# Nanobody recognition of an aromatic and charged surface on a Sel1 repeat protein

A surface that mixes tyrosines with charged side chains poses a double problem: a binder must cover the aromatic rings while leaving the neighbouring charges either paired or exposed to water. The largely helical site studied here, on a Sel1 repeat family protein from Acinetobacter, was of this kind. All structures and effects were computed rather than measured, with each mutant judged by how its predicted interface compared with that of the best design so far, termed the reference.

Target sequence: MEQDYVKGTEYLKKAAEMKWPDAMYDLAVSYERGVYVSKNQKKAFLLYLQSALRGSSEAVYEVSRCYYFGIGTRKNKVLGAIWYDRAEELGCVRNDD

Starting nanobody: QVQLQESGGGLVQAGGSLRLSCAASGNIYDYPEMGWYRQAPGKEREFVASIDFIGRTKYADSVKGRFTISRDNAKNTVYLQMNSLKPEDTAVYYCAVVERRPGGGRFRYEYWGQGTQVTVSS

The two are predicted to dock like this:
């Protein structure tokens, strides 16, 4: 059980090193929650940001949340709102009707 | 597992005011949207108001200008201030929250309260 998590984390880290947006997003979640790795919100934020810049629409929402609440970055409600508007444009805030 | 605790309903005369509250368990930053719906007897549940975590609001046309939604992030609570109440506002009012956890992407879990009765008499 524990070693399966360690192997999964190693594969995810390798995929993130290859700059795959979905891998960077998943690794960011692991760092934010402290699952499989020691919790590190700063690494989580940077990985969300890198994932978003490489095309992950879902990561754009997470960047907005991180700025707004100060998760892994200095709280900045203005930047949070800007990134939130971007996530809405991408359809990542609400389900379509 | 999200738990919702609604309060503030009751009987009020037309023109009066009520304030509904709904406290949610868990972390406030897991709730991108919180809101209120209502259901009158024999009718489908309808949207009343919503508020997102950055404070942007939406209102049904029938309540705009009379109702105000707000949220208190420190208390993980959403409020509905209902002014200038009319008999047609009589309904069971339901608190609703959307939970979105990191890693879920567009995966959403909608949770509903048990409802609180609002009755507006003539």
């Amino acid at each position: 059980m524990e070693q399966d998590y360690v192997k999964g984390t190693e594969y995810l880290k390798k995929a993130a090193e290859m700059k795959w947006p979905d891998a960077m997003y998943d690794l960011a979640v692991s760092y934010e929650r402290g699952v499989y790795v020691s919790k590190n919100q700063k690494k989580a934020f940077l990985l969300y940001l890198q994932s978003a810049l490489r095309g992950s629409s879902e990561a754009v929402y997470e960047v907005s949340r991180c700025y707004y609440f100060g998760i892994g970055t200095r709280k900045n409600k203005v930047l949070g709102a800007i990134w939130y508007d971007r996530a809405e444009e991408l359809g990542c805030v609400r389900n379509d009707d | 597992q999200v738990q919702l605790q609604e309060s503030g309903g009751g009987l009020v005369q037309a023109g009066g005011s009520l304030r509904l509250s709904c406290a949610a368990s868990g972390n406030i930053y897991d709730y991108p949207e919180m809101g209120w719906y209502r259901q009158a007897p024999g009718k489908e549940r309808e949207f009343v108001a919503s508020i997102d975590f950055i404070g942007r609001t939406k209102y049904a046309d029938s309540v705009k200008g009379r109702f105000t939604i707000s949220r208190d992030n420190a208390k993980n609570t959403v409020y509905l201030q209902m002014n200038s109440l009319k008999p047609e506002d009589t309904a069971v009012y339901y608190c609703a929250v959307v939970e979105r956890r990191p890693g879920g992407g567009r995966f959403r879990y909608e949770y509903w309260g048990q409802g609180t009765q609002v009755t507006v008499s003539s």

Residues were numbered sequentially along each chain, without an antibody scheme. In the starting model, binder F53 and I54 in CDR2 lay among the target's tyrosines, and binder R56 paired with target D85 and E88. CDR1 reached target Y61, R65, F69, I71 and R94, while CDR3 extended from target Y25 and V29 to the loop containing C92.

## The CDR1 contacts and their surroundings

The first mutant combined D30→Y with I54→V and scored above the starting design. Binder position 30 had no persistent contact as either aspartate or tyrosine. Valine, one carbon smaller than isoleucine, kept the packing against target Y68, A81 and Y84, although binder R56 came away from Y84. The contacts did not explain the gain, and neither mutation could be credited alone. Both were carried forward.

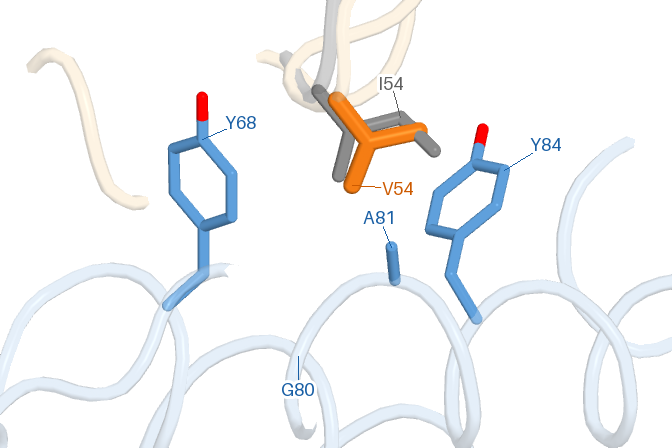
Binder I54→V beside target Y68, A81 and Y84, with the old side chain in gray, the new one in orange and target residues in blue. Each close-up shows one of several predicted models, with close polar atoms joined by dashes; the text goes by what most predictions agree on, which may be fewer bonds.

Shortening a CDR1 acid, E33→D, was predicted to impair binding. The glutamate had rested against target R94 and formed a salt bridge with it, whereas aspartate hydrogen-bonded to target Y61. The binder shifted, and its Y29 moved from target F69 and I71 to R33 and R65. The same charge on a shorter side chain probably could not reach its original partner.

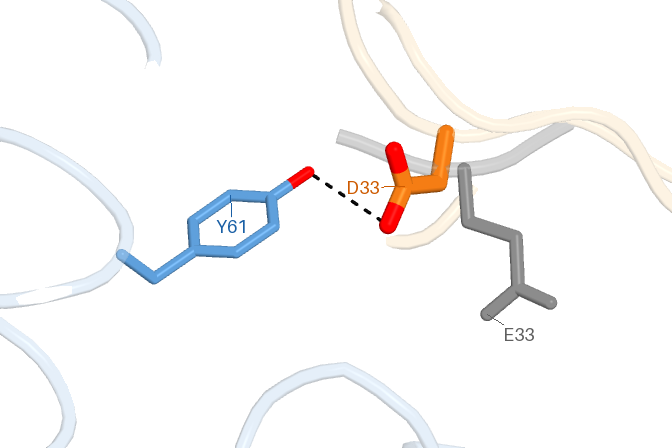
E33→D near target Y61, with the old binder superposed on the new pose.

For G105→H in CDR3, the predicted effect was negative. Histidine packed against target E58, which glycine had only grazed, but the pose changed. Binder F53 lost its backbone hydrogen bond to target Y68, and binder Y29 and V54 left target F69 and A81, respectively. The local gain apparently came at the expense of the wider fit.

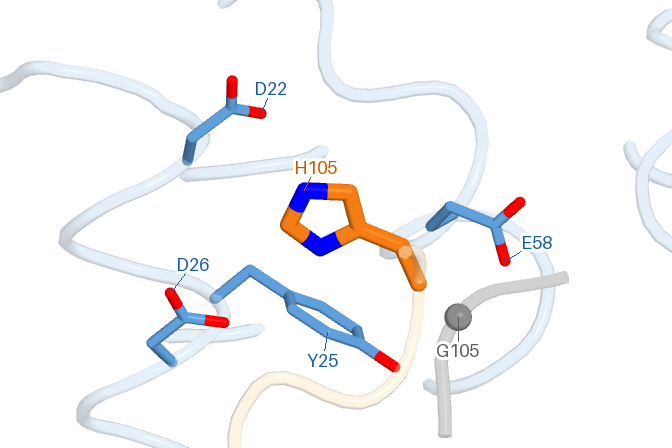
G105→H among target D22, Y25, D26 and E58.

## The aromatic centre around target Y61 and F69

The double mutant F53→Y, R100→N scored below the reference. Tyrosine retained the aromatic neighbours of phenylalanine and hydrogen-bonded to target S64 and the R65 backbone, but lacked the backbone bond to target Y68. In CDR3, arginine had engaged target E58 through a salt bridge, Y61 through packing and the C92 backbone through a hydrogen bond. The shorter, neutral asparagine offered only a hydrogen bond to target E62. Either mutation could have been responsible.

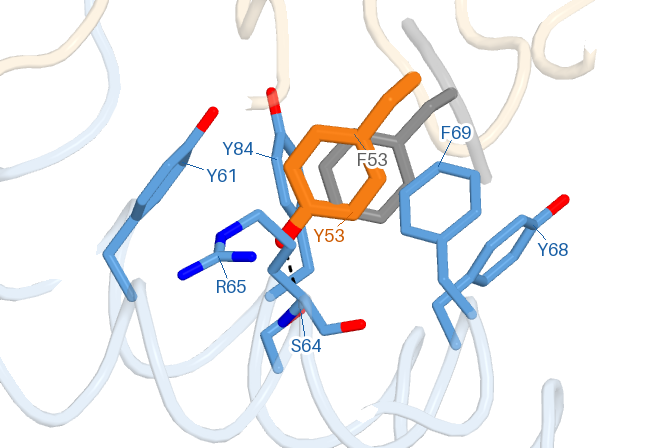
F53→Y surrounded by target Y61, S64, R65, Y68, F69 and Y84.

P32→L in CDR1 was predicted to destabilize the complex strongly. Proline had sat against target Y61, while leucine merely brushed Y61 and R65. In the altered pose, binder F53 also lost its packing with target Y61 and its backbone bond to Y68. Proline's compact ring and constrained backbone may have helped CDR1 and CDR2 settle around the same tyrosine.

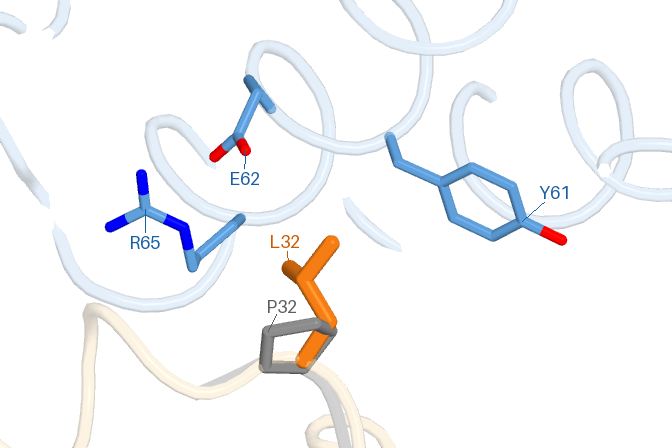
P32→L near target Y61, E62 and R65, with the old binder superposed on the new pose.

The CDR1 mutation Y29→Q was predicted to improve binding and entered the reference. Tyrosine had lain against target F69 and I71. Glutamine stayed on F69 while packing against target R65 and hydrogen-bonding to it. A flexible amide plausibly suited this border between nonpolar and charged surface, since its oxygen can accept a hydrogen bond from arginine.

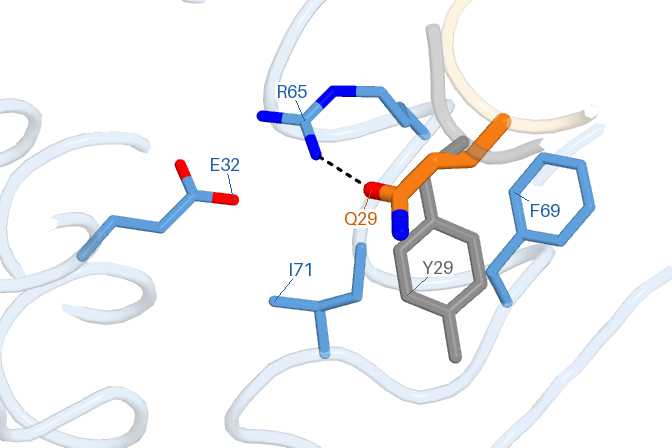
Y29→Q beside target E32, R65, F69 and I71.

Enlarging the central ring, F53→W, had a large negative predicted effect. Tryptophan preserved most of the contacts and added target S64, but lost target F69. In CDR3, hydrogen bonds disappeared between binder G103 and target Y25 and between binder R108 and target C92. The indole may have been too bulky to fit without disturbing the neighbouring loop.

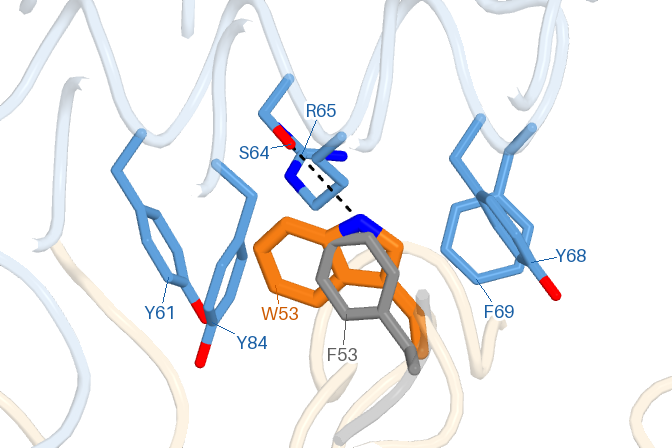
F53→W among target Y61, S64, R65, Y68, F69 and Y84.

## The flanks at target V29 and D85

With Y30→D and P102→I together, the mutant scored far below the reference. Aspartate gave up the tyrosine's marginal contact with target R65. In CDR3, isoleucine lay against target R33 where proline had met V29, and the hydrogen bonds from binder G103 to target Y25 and from binder R100 to target C92 were lost. This suggested a change in CDR3 shape, although the contribution of position 30 remained unresolved.

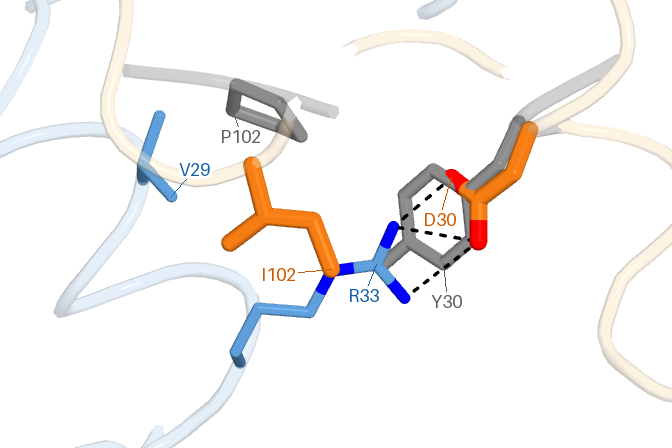
P102→I and Y30→D with target V29 and R33, the old binder overlaid on the new pose.

Pairing I28→L with R56→Y was predicted to impair binding severely. Leucine did not maintain the contact of isoleucine with target F69. Tyrosine, being neutral, could not replace the arginine's salt bridges to target D85 and E88, and only skimmed Y84 and V93. The binder moved, and its Q29 separated from target R65.

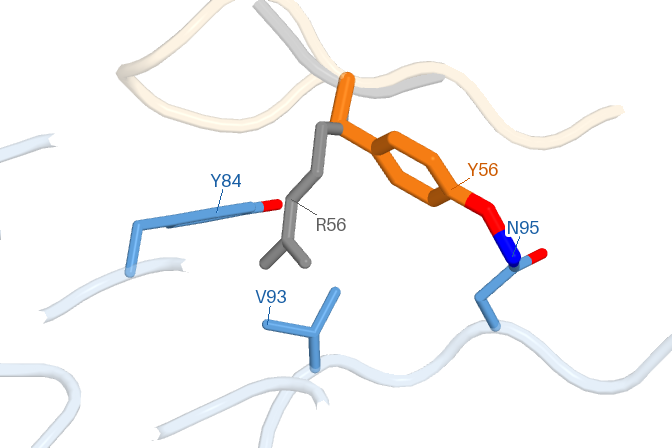
R56→Y near target Y84, V93 and N95, with the old binder overlaid on the new pose.

The predicted effect of V54→N with P102→D was strongly negative. In the reference, valine had covered target Y68, A81 and Y84, and proline had covered target V29. The mutant could not be placed reliably, so its contacts were unknown. Putting polar groups at these nonpolar contacts may have made them too costly to bury.

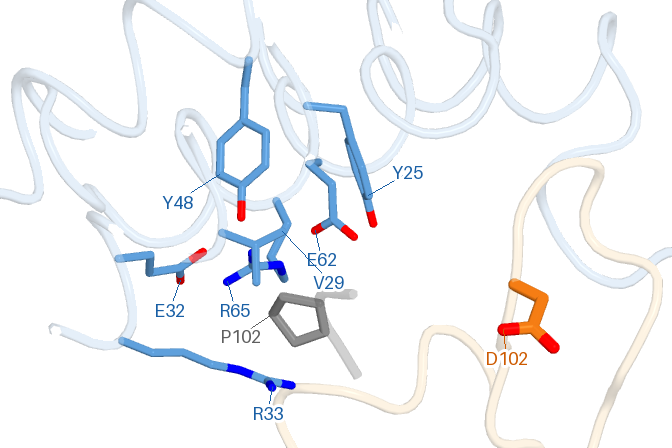
P102→D near target Y25, V29, E32 and R33, with the mutant superposed on the earlier design's pose.

R56→F, made alone, scored far below the reference. Phenylalanine abandoned target Y84, D85 and E88 for R94, and in the shifted complex binder I28 and Q29 both left target F69. This mutant isolated position 56 and supported the inference that a positive charge facing the target's acids helped to hold the whole pose.

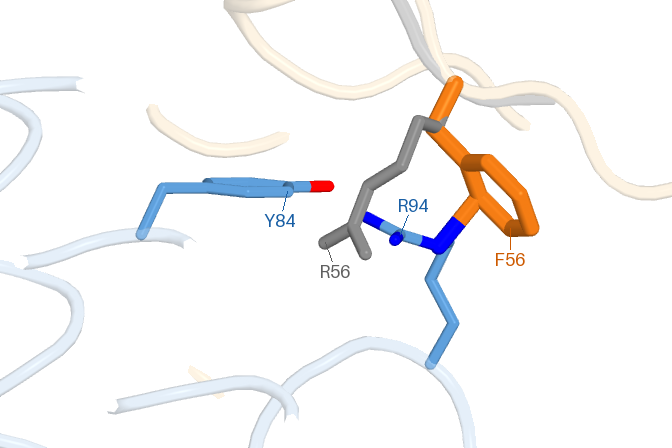
R56→F beside target Y84 and R94, with the old binder overlaid on the new pose.

Within CDR3, V98→T with P102→L was predicted to destabilize the complex. Binder position 98 made no lasting contact in either form. Leucine kept the proline's contact with target V29 and also reached R33, yet binder G103 and R108 lost their hydrogen bonds to target Y25 and C92, respectively. Proline therefore seemed to contribute loop geometry as well as nonpolar surface, though an internal effect of threonine could not be excluded.

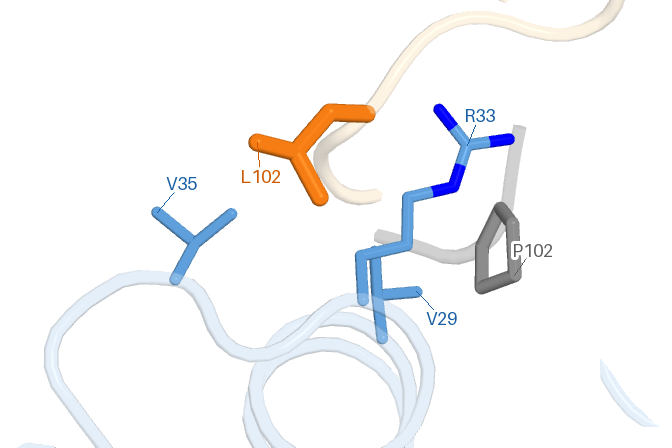
P102→L near target V29, R33 and V35, with the old binder overlaid on the new pose.

A mutant carrying Y30→F and G103→A had a strongly negative predicted effect. Phenylalanine packed against target R33 and R65, more contact than tyrosine had made. Alanine, however, lacked the glycine's backbone hydrogen bond to target Y25 and scarcely reached V29. Glycine permits backbone angles that other residues disfavor, and this bond may have depended on them.

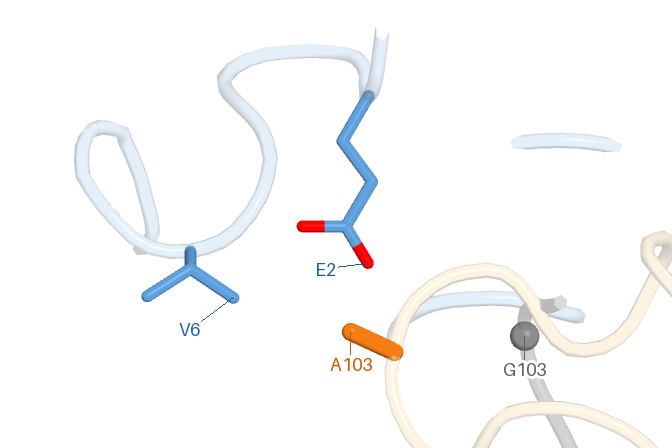
G103→A with target E2 and V6, the old binder superposed on the new pose.

When R56→Y was combined with V98→T, the mutant scored far below the reference. No dependable pose emerged from which to read new contacts. Binder V98 had not been a steady contact, whereas R56 had bridged to target D85 and E88, so the result was consistent with the other aromatic replacements of that arginine.

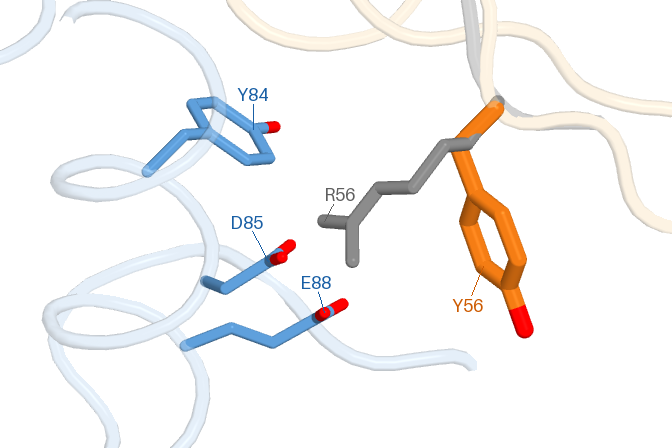
R56→Y beside target Y84, D85 and E88, with the mutant superposed on the earlier design's pose.

## The CDR3 glycines near target Y25

On its own, G103→V was predicted to impair binding. Valine found target R33, and binder R100 gained a salt bridge to target E62, but the glycine's backbone bond to target Y25 was absent. As with alanine, a side chain here appeared to interfere with a contact made by the main chain.

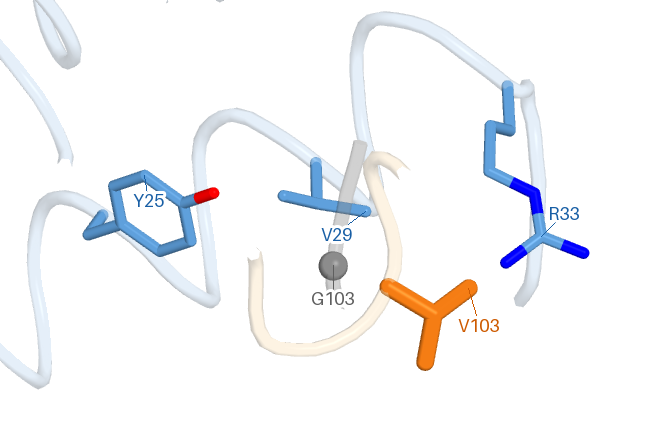
G103→V beside target Y25, V29 and R33.

V54→I together with G104→D was predicted to destabilize the complex greatly. The restored isoleucine met target Y68 and Y84 but not A81, and aspartate lost the glycine's faint contact with target Y25. The pose shifted, taking binder I28 off target F69. Because isoleucine had reached A81 in the starting design, the aspartate was a plausible cause, but it was not tested separately.

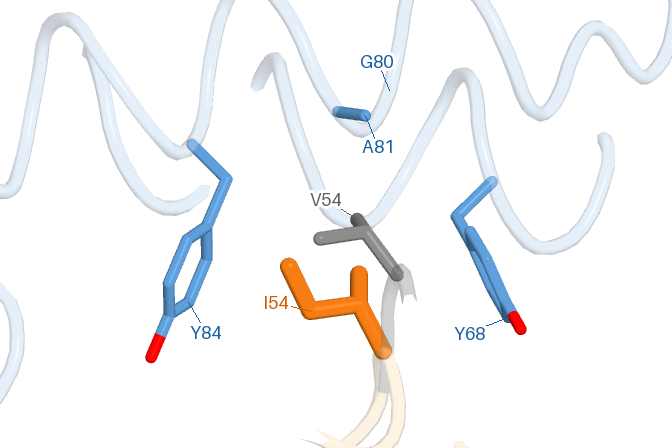
V54→I against target Y68, G80, A81 and Y84.

The Y30→H, G105→L mutant scored far below the reference. Histidine lay on target F69, where tyrosine had instead grazed R65, and binder I28 and Q29 lost their respective contacts with target F69 and R65. Leucine hardly touched target E58. The pose had now moved with both replacements of binder G105, suggesting little tolerance for bulk there, though histidine may also have disturbed CDR1.

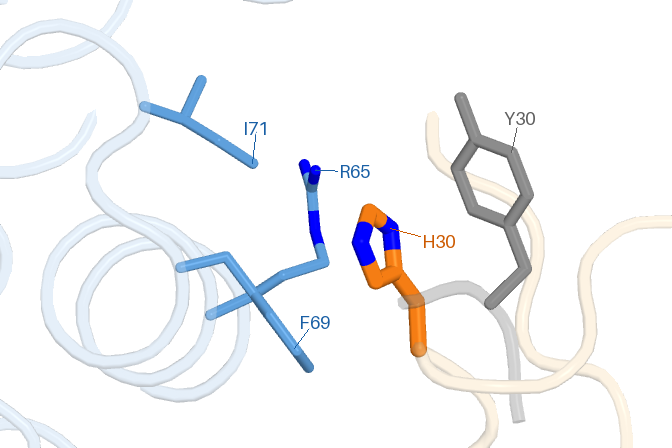
Y30→H near target R65, F69 and I71.

## The edges at target Y84 and I71

For D52→V with R56→K in CDR2, the predicted effect was positive, and both mutations were retained. Valine packed against target Y84 as aspartate had done. Lysine gave up the arginine's packing on that ring but preserved the salt bridges to target D85 and E88. Elsewhere, binder F53 gained contact with target S64, while binder Q29 stopped packing against target R65. The aspartate had lain near target E88 in the starting model, so its removal may have relieved repulsion and given Y84 a less polar neighbour. The separate contributions were unknown.

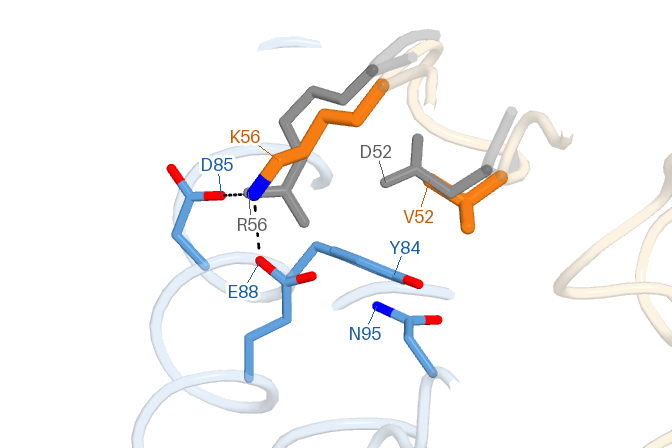
R56→K and D52→V with target Y84, D85, E88 and N95.

Q29→I scored about level with the reference and was not adopted. Both side chains covered target F69 and I71, but isoleucine could not hydrogen-bond to target R65. Binder P102 gained contact with target E62, and binder R108 lost its bond to target C92. Nonpolar packing may have offset the missing polar interactions.

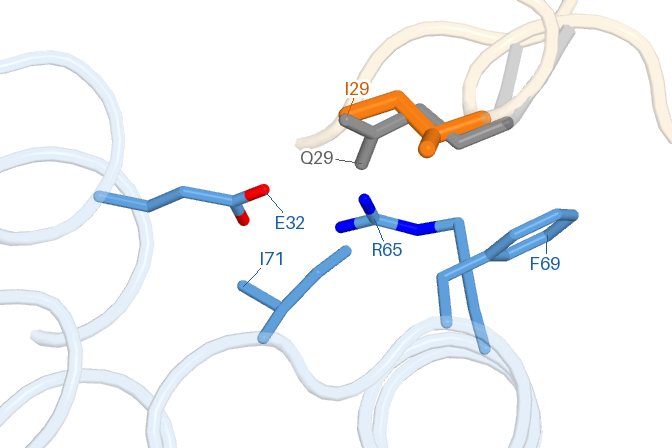
Q29→I beside target E32, R65, F69 and I71.

## The interface as a whole

The best design carried Y29→Q, D30→Y, D52→V, I54→V and R56→K. It scored far above the starting nanobody, although its interface was predicted with only moderate confidence.

Final sequence: QVQLQESGGGLVQAGGSLRLSCAASGNIQYYPEMGWYRQAPGKEREFVASIVFVGKTKYADSVKGRFTISRDNAKNTVYLQMNSLKPEDTAVYYCAVVERRPGGGRFRYEYWGQGTQVTVSS

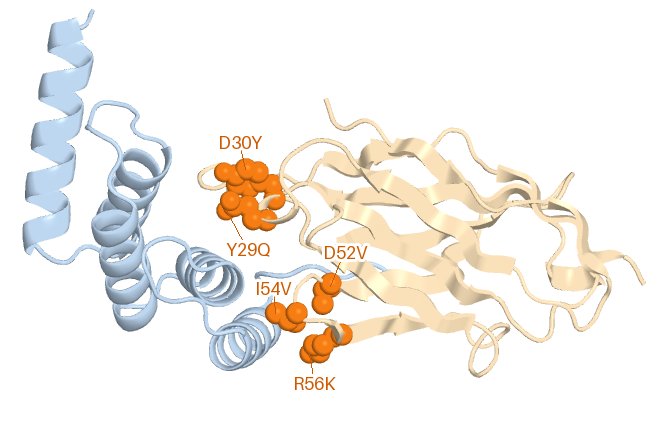
The final complex, with the target in pale blue, the binder in pale orange and side chains that differ from the start as orange spheres.

The predictions favored a compact nonpolar centre on the binder: phenylalanine at 53 among target Y61, Y68, F69 and Y84, valines at 52 and 54 beside Y84, and proline at 32 against Y61. Around it, they favored long cationic side chains, with lysine or arginine at binder 56 facing target D85 and E88, and arginines retained at 100 and 108 near the target's C92 loop. At target F69, binder I28 was retained, and position 29 accepted glutamine or isoleucine about equally. In CDR3, the preferred arrangement placed binder P102 on target V29, followed by glycines, with the G103 backbone bonded to target Y25.

The predictions argued against aromatic residues at binder 56, a larger ring at 53, a shorter acid at 33, and replacement of the interface prolines or CDR3 glycines, although some of that evidence came only from double mutants. They generally favored preserving the pose and its backbone hydrogen bonds over adding contact through bulkier side chains.